# Fitting a minibinder to a helical surface of a sulfotransferase

The chemical problem at this site was how to cover a greasy surface with charges scattered through it. The target, a sulfotransferase family protein from Flavobacteriaceae, presents helices in which leucine, isoleucine and phenylalanine lie beside lysine and arginine. Nonpolar side chains benefit from burial, whereas charged ones need either water or a polar partner.

Target sequence: MSNKQHKVIVVGLPKTGTSTLAVMLRILNYKVTGPDIHYQFQDTSYLEKQFSEYDAFQDYPWCFEWERYINNPEVKCIILHRDFESWWKSFYDSYGNKNDRYLSFSYMKLSKTEANKALFLDYFNRYYNTAHKFTETYPKRALSTTIKTLEWTELCDFLDEKLPKNILGRLVKKPHVNKQNSKTRKTIKFKILNMIKYVLLKILSQKTYLKLGVFLRKNISY

Starting minibinder, 66 residues: GKSPEEELRDTLDDPNMQQVFAAHGFIVASRARGEDPDFEVVADILSKMEPVAPDEALNVLFGFDN

Predicted starting complex, target first:
């Protein structure tokens, strides 16, 4: 199954740069899962199967279920933090009005409204205080960082991985993922690209689709 | 600002969008012939996107949360 010596769980709420980190992990040849919207219709045996089949786990439901796995000594956690105000703006502006509410409701139990912002702050602080306690208990199994400050050397040292090189032998550029917001989503360019994405997902196998994405991000030229 | 027609024209003339359209056309044509698209051809087409905006197109095509 996996050739990696450890499992990586990203302890970071959605909108903390998890998609960028997922791409970075895929560039390092980690088999990454999440978000997994199908979990909302499944039980914990489904998670156990996914845990055995993947190397890294991020976003829904993994960012909420991460404590389930910390007694496994193979597990390393990357705590991906973000300034609350920046997180709230990104979270509030994302997913339209209702779809993200179901994911947030299942764990945060809060509707995404301005009126609830203070309750989201309380949840955000409790989430990261728990992650901080893990870092204090297991400092060699935790990397606490922000996506903006995270560099390849820090990540690769934490994971005992070699620095990723492109076909020219140069360090792969750190990717930048998920800058879509409500205004960007309205552009003709985004609509065309998104429509093409769904065609690719329909036509290509999931394995081929992911492999293509990793290859292209490794080989972007400056 | 831009009219819908101007925005569409700018999109169609964007060199990186032209690479996306070429890869998409190749994939669709391959599947119309009952074939799996050749990974190396698709990768070559998309690798020719200019660095200025390749992350933006790749982020939409191969990113989460769209």
């Amino acid at each position: 199954m996996s050739n990696k010596q450890h499992k990586v769980i990203v302890v970071g709420l959605p909108k903390t740069g998890t998609s960028t980190l997922a791409v970075m992990l895929r560039i390092l040849n980690y088999k990454v899962t999440g978000p997994d919207i199908h979990y909302q219709f499944q039980d914990t045996s489904y998670l156990e199967k996914q845990f055995s089949e993947y190397d890294a786990f991020q976003d829904y439901p993994w960012c909420f279920e991460w404590e389930r796995y910390i007694n496994n000594p193979e597990v390393k956690c990357i705590i991906l933090h973000r300034d609350f105000e920046s997180w709230w703006k990104s979270f509030y502006d994302s997913y339209g009005n209702k779809n993200d509410r179901y994911l947030s409701f299942s764990y945060m139990k809060l509707s995404k409204t301005e009126a609830n912002k203070a309750l989201f702050l309380d949840y955000f602080n409790r989430y990261y205080n728990t992650a901080h306690k893990f870092t204090e208990t297991y400092p060699k199994r935790a990397l606490s960082t922000t996506i903006k400050t995270l560099e390849w050397t820090e990540l690769c040292d934490f994971l005992d991985e070699k620095l990723p090189k492109n076909i020219l032998g140069r360090l792969v550029k750190k990717p930048h993922v998920n800058k879509q917001n409500s205004k960007t989503r309205k552009t003709i360019k985004f609509k065309i690209l998104n429509m093409i994405k769904y065609v690719l997902l329909k036509i290509l196998s999931q394995k081929t689709y992911l492999k293509l994405g990793v290859f292209l991000r490794k080989n972007i030229s400056y | 600002g831009k009219s819908p027609e101007e925005e569409l024209r700018d999109t169609l003339d964007d060199p990186n969008m032209q690479q996306v359209f070429a890869a998409h056309g190749f994939i669709v044509a391959s599947r119309a012939r009952g074939e799996d698209p050749d990974f190396e051809v698709v990768a070559d087409i998309l690798s020719k996107m200019e660095p200025v905006a390749p992350d933006e197109a790749l982020n939409v095509l191969f990113g989460f949360d769209n």

All the structures and outcomes described here were computed, and none has been checked by experiment.

In the starting model, binder helices 1 and 2 followed the target from Thr187 to Ile203, and helix 3 lay against target Leu212 and Phe215. Helix 4 touched both of these stretches before ending in a short tail. Each step altered the parent sequence, meaning the best design up to that point, and was judged against it.

## Helix 3 and the start of helix 4

The first step was A43K, which ranked higher for predicted binding when benchmarked against the starting design. Ala43, in binder helix 3, had rested against target Phe215, and the lysine did the same. Its longer chain may have covered the ring better, although the contacts did not clearly explain the gain. Elsewhere, binder Ala57 reached target Lys189 and Phe190, while binder Phe39 lost target Phe215. Lys43 was carried forward.

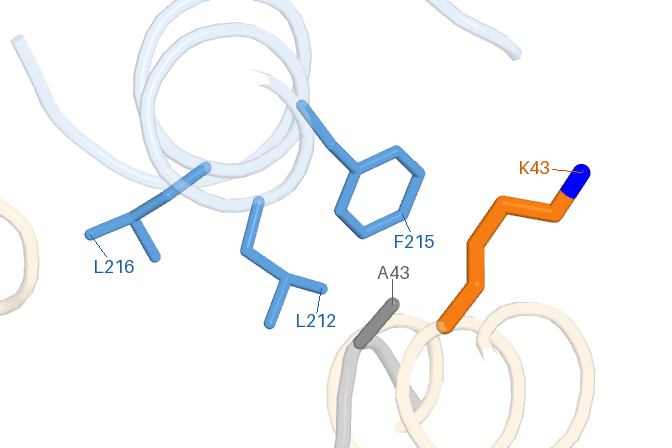
The A43K change, with the old side chain in gray, the new one in orange, and target Leu212, Phe215 and Leu216 in blue. Throughout, dashed lines are the polar contacts of just the one model drawn; a bond that most other predictions lack is treated as absent in the text.

In the A53E variant, the binder's modelled hold on the target was weaker. Ala53 in helix 4 had only grazed target Lys173 and Ser221, whereas the glutamate leaned on target Tyr222. However, binder Asn59 lost a backbone hydrogen bond to target Arg217, so making room for the larger residue may have disturbed the helix. Alanine stayed.

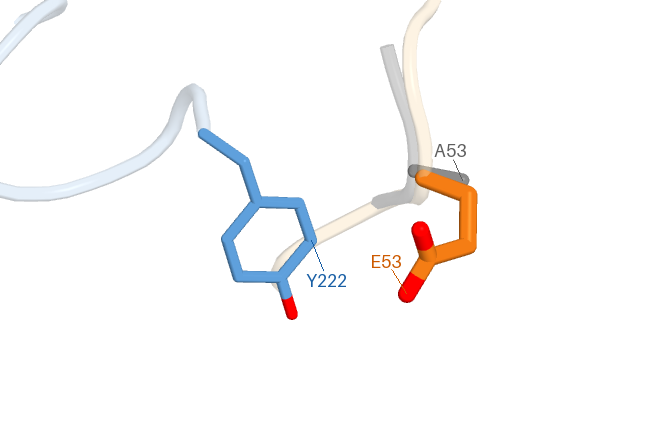
A53E beside target Tyr222, with the old binder laid onto the new pose.

## The nonpolar faces of the helices

With I27R, the binder's predicted affinity fell sharply. Ile27 in helix 2 had nestled among target Leu200, Ile203 and Leu204, and the arginine variant could not be placed on the target with confidence. A patch made of hydrocarbon offers nothing to a guanidinium group, which probably explains the loss. The change was dropped.

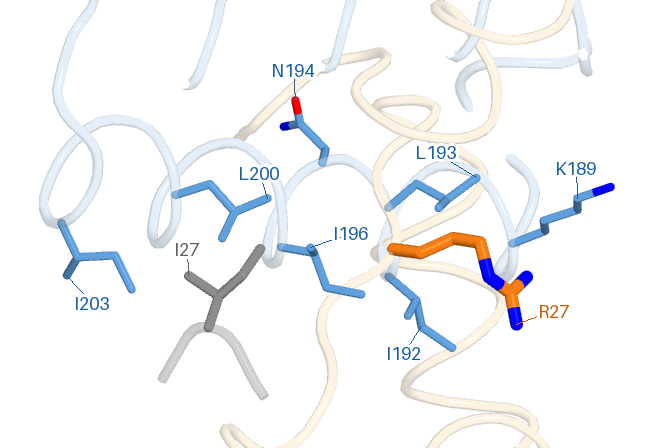
I27R laid onto the earlier design's pose, with target residues including Ile196, Leu200 and Ile203.

Against the parent sequence, V60M ranked far lower for computed binding. Val60 in helix 4 had sat against target Phe190, Leu193 and Asn194, and no reliable arrangement emerged with methionine. Since methionine is also nonpolar, I suspect that valine's short, branched shape mattered.

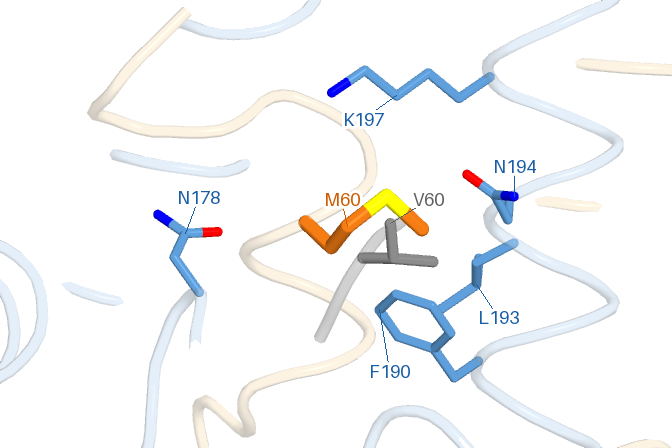
V60M among target Asn178, Phe190, Leu193, Asn194 and Lys197.

In the V60R variant, the predicted hold was weaker. Again the binding geometry was uncertain, so nothing could be said about what replaced valine's packing on target Phe190 and Leu193. Arginine cost less than methionine despite its charge, which argues against polarity as the whole explanation. The parent sequence kept Val60.

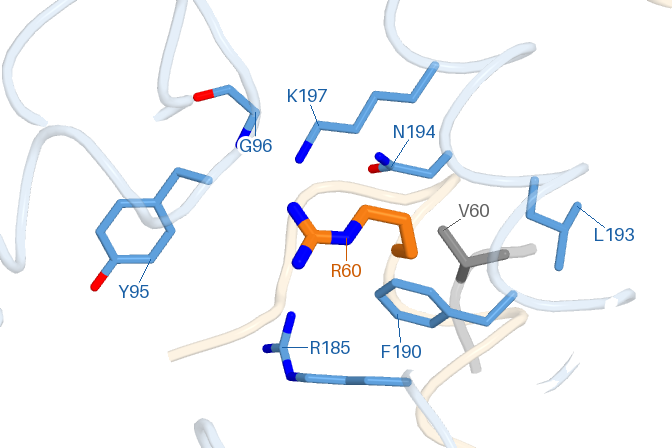
V60R with target residues including Arg185, Phe190, Leu193 and Asn194.

When the binder carried L46P+S47F, its expected affinity dropped steeply. In helix 3, Leu46 had lain against target Phe215, while Ser47 only brushed that ring and target Ile167. The variant had no dependable placement. Proline lacks the amide hydrogen that a helix uses for bonding and may have distorted this one, but the bulky phenylalanine could also have contributed. Neither was kept.

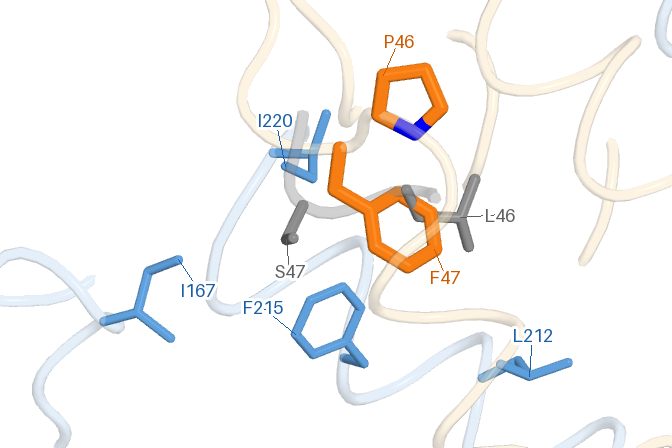
L46P+S47F laid onto the earlier design's pose, near target Ile167, Leu212, Phe215 and Ile220.

M17S ranked far below the parent sequence for predicted binding. Met17 in helix 2 had covered target Lys189 and Leu193, and with serine the complex could not be modelled confidently. A small hydroxyl-bearing side chain presumably could not replace that nonpolar cover, and methionine remained.

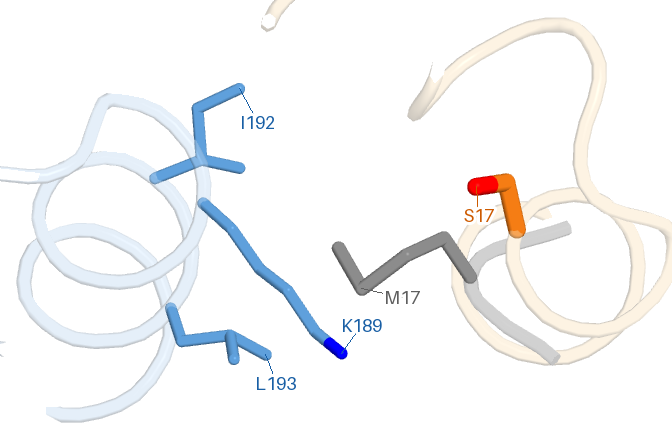
M17S laid onto the earlier design's pose, beside target Lys189, Ile192 and Leu193.

## The tail and the middle of helix 2

In the N59Y+D65W variant, the computed hold was much weaker. Binder Asn59 in helix 4 had made hydrogen bonds with target Arg217, Ser221 and Tyr222, and Asp65 in the tail had formed a salt bridge with target Lys197. No convincing complex emerged with the aromatics. Lost polar pairing or added bulk at either position could have been responsible, and the pair was discarded.

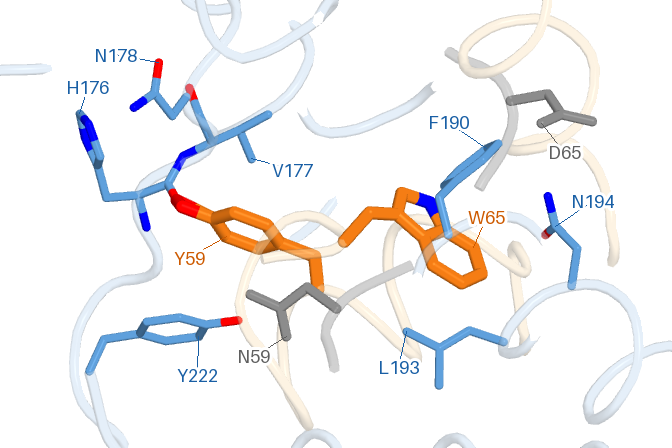
N59Y+D65W with target residues including His176, Val177, Phe190, Asn194 and Tyr222.

With H24F, predicted affinity rose greatly. His24 in helix 2 had touched target Ile196 and Val199, and phenylalanine kept these partners while extending to Leu200. A ring without polar nitrogens probably suited this aliphatic patch better. The binder also shifted, bringing its Arg31 onto target Leu204 and its Phe39 onto target Thr208 and Phe215, while its Ile27 left target Ile203. The benefit may therefore have been partly indirect. Phe24 joined Lys43 in the parent sequence.

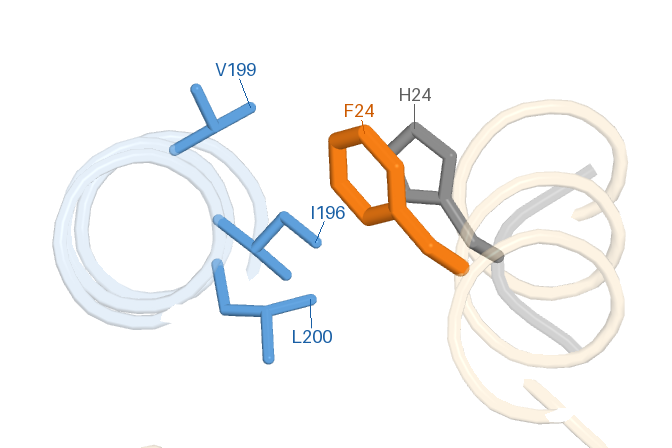
H24F against target Ile196, Val199 and Leu200.

Benchmarked against this new parent, N66D ranked about equally for modelled binding. The binder's terminal Asn66 had hydrogen-bonded to target Asn194 and lain against Lys197, whereas aspartate merely skimmed target Lys15 and Tyr95. Those original contacts apparently contributed little, as often happens at a mobile chain end. The change was not adopted.

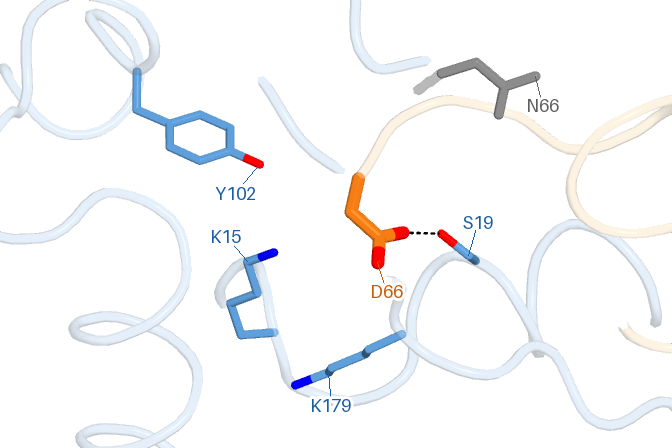
N66D with target Lys15, Ser19, Tyr102 and Lys179, the old binder laid onto the new pose.

## Helix 4 and the contacts flanking it

In the V60D variant, the predicted hold was far weaker. Aspartate still touched target Phe190 and formed a salt bridge with target Arg185, but it gave up valine's contacts with Leu193 and Asn194. The binder moved, and its Phe39 came away from target Thr208 and Phe215. Taken with methionine and arginine, this suggested that the position favored a side chain both compact and nonpolar. Valine was retained.

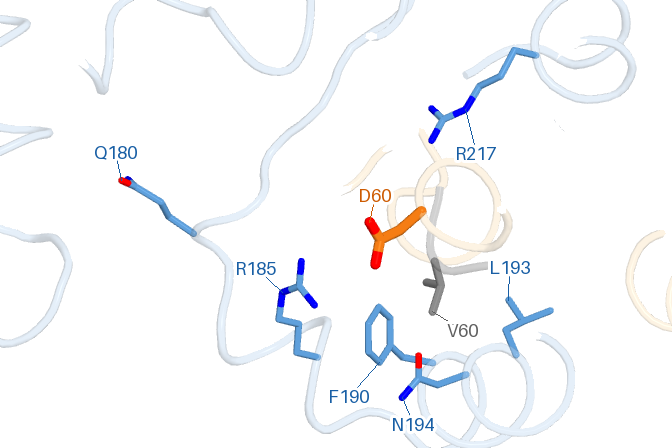
V60D with target residues including Arg185, Phe190, Leu193 and Asn194.

When the binder carried F21W+P37Y, its computed affinity fell a long way. Phe21 in helix 2 had rested on target Ile192 and Ile196, and Pro37, in the following loop, on target Leu204. The variant's position on the target was uncertain. The indole may have been too large, or the loop may have needed proline's rigidity, and this step could not distinguish the two. Both changes were set aside.

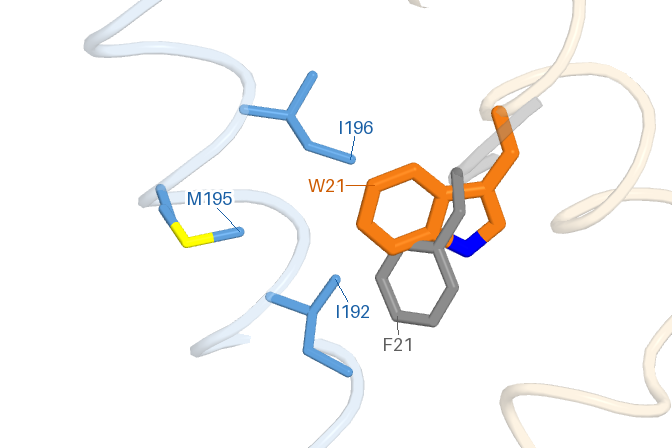
F21W beside target Ile192, Met195 and Ile196.

L58K+G63S ranked far lower than the parent sequence for predicted binding. Leu58 in helix 4 had pressed against target Leu216 and Arg217, with a backbone hydrogen bond to the latter. In the shifted complex, lysine made only glancing contact with target Ser19. Binder Ser63 kept glycine's backbone bond to target Lys197 and added contact with Leu193. Losing the leucine looked the likelier cause, though neither change was tried alone, and neither was kept.

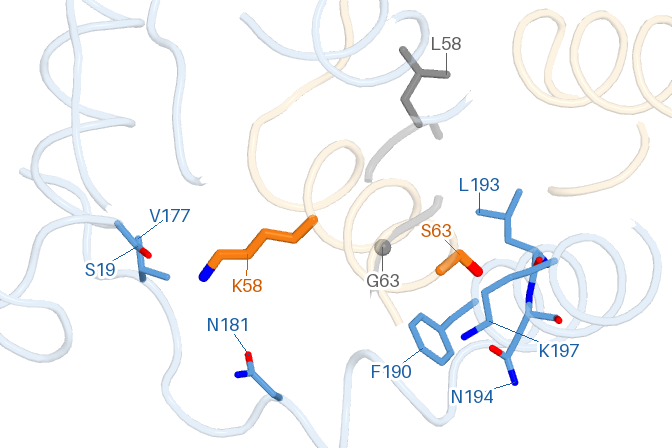
L58K+G63S with target residues including Ser19, Leu193 and Lys197, the old binder laid onto the new pose.

In the R31K+D55E variant, the modelled hold was stronger. Lys31 in helix 2 preserved arginine's packing on target Ile203 and Leu204 but lost its hydrogen bond to the Ile203 backbone. In helix 4, Asp55 had engaged target Tyr222. Glutamate kept that hydrogen bond, reached target Val23 and Val177, and formed salt bridges with target Arg26 and Arg217. The extra methylene plausibly brought the carboxylate within range of the arginines, but the gain belonged to the pair, and both were carried forward.

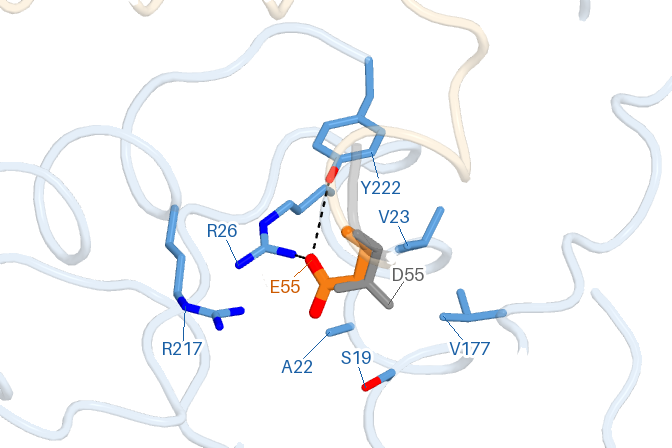
D55E with target residues including Val23, Arg26, Val177, Arg217 and Tyr222, the old binder laid onto the new pose.

With E40F+L61W, expected affinity fell. Phe40 in helix 3 stayed on target Phe215, as glutamate had, and added target Ile167. Leu61 in helix 4 had fitted against target Leu193, Ile196 and Lys197. Tryptophan kept Ile196 and the backbone bond to target Tyr209, but exchanged Leu193 and Lys197 for Leu200. The indole may have seated the helix less well, although the changes were not separated. The parent sequence stood.

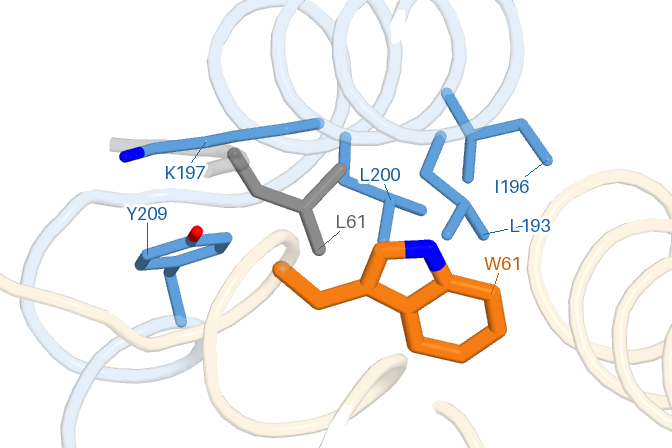
L61W among target Leu193, Ile196, Lys197, Leu200 and Tyr209.

## Around the target's C-terminal stretch

Compared with the parent sequence, P54I ranked far higher for predicted binding. Pro54 in helix 4 had touched target Ile220, and isoleucine spanned Ile220 and Tyr222. Nearby, binder Pro51 gained target Tyr222 and binder Val52 gained target His176, although the salt bridge from binder Glu55 to target Arg26 disappeared. More nonpolar cover, perhaps helped by a more regular helical backbone, could account for the improvement. Ile54 was kept.

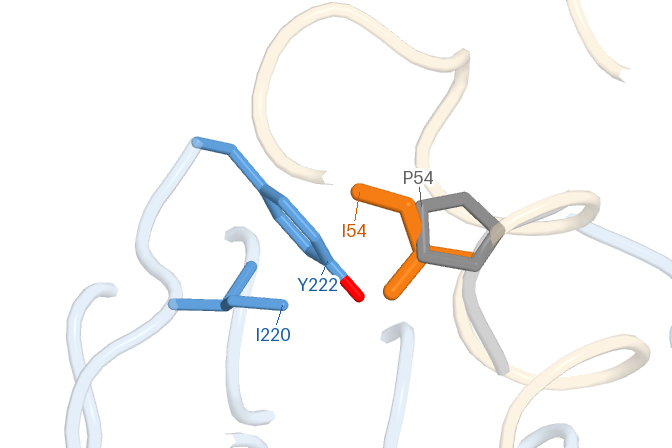
P54I beside target Ile220 and Tyr222.

In the F39I+E40Y variant, the computed hold was essentially unchanged. In helix 3, Ile39 retained phenylalanine's contacts with target Leu212 and Phe215 but no longer reached Thr208 or Lys211. Binder Tyr40 lay on target Phe215, much as glutamate had. Either the lost contacts mattered little or the changes offset each other, and the pair was not adopted.

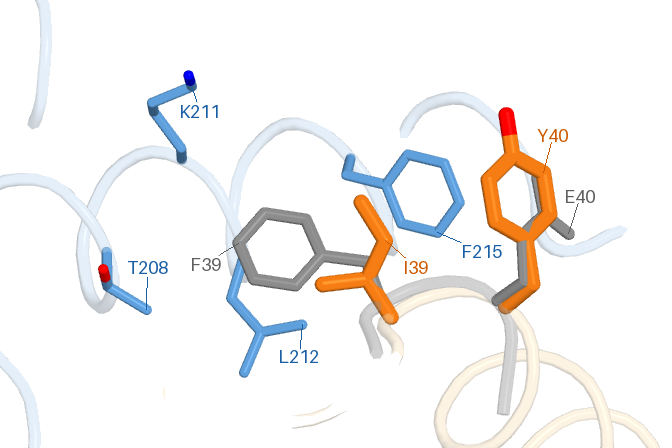
F39I+E40Y against target Thr208, Lys211, Leu212 and Phe215.

## The interface as a whole

The best design carried H24F+R31K+A43K+P54I+D55E. It ranked far above the start for predicted binding, and its interface was modelled with confidence.

Final sequence: GKSPEEELRDTLDDPNMQQVFAAFGFIVASKARGEDPDFEVVKDILSKMEPVAIEEALNVLFGFDN

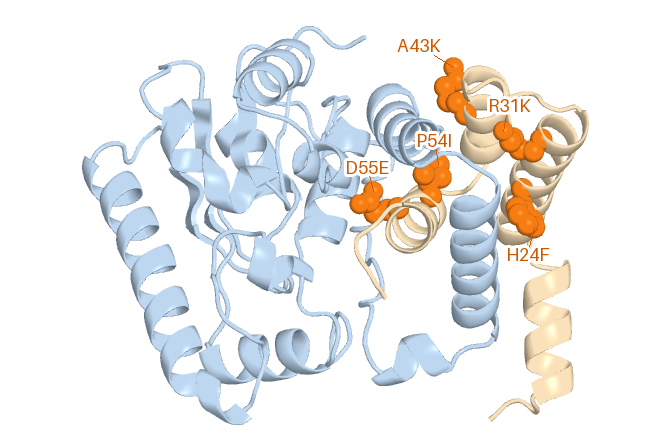
The final complex, with the target in pale blue, the binder in pale orange and the side chains that differ from the start as orange spheres.

The predictions favored continuous nonpolar cover along the target from Lys189 to Leu204, supplied by binder Met17, Phe21, Phe24 and Ile27, with phenylalanine preferred to histidine at position 24. In helix 4 they favored compact Val60 against target Phe190 and Leu193, and branched Ile54 against target Ile220 and Tyr222. Binder Leu46, Leu58 and Leu61 also appeared worth preserving, although, like Phe21, they were altered only in pairs.

Charged and polar groups were favored around this nonpolar core: a long lysine at binder position 43 beside target Phe215 and, on the evidence of paired changes, binder Glu55 and Asn59 within reach of target Arg217. The models argued against putting charged or small polar residues onto the greasy patches, lengthening the side chain at position 60, or placing glutamate at position 53. Less certainly, they disfavored proline within helix 3 and tryptophan where a leucine or phenylalanine already fitted.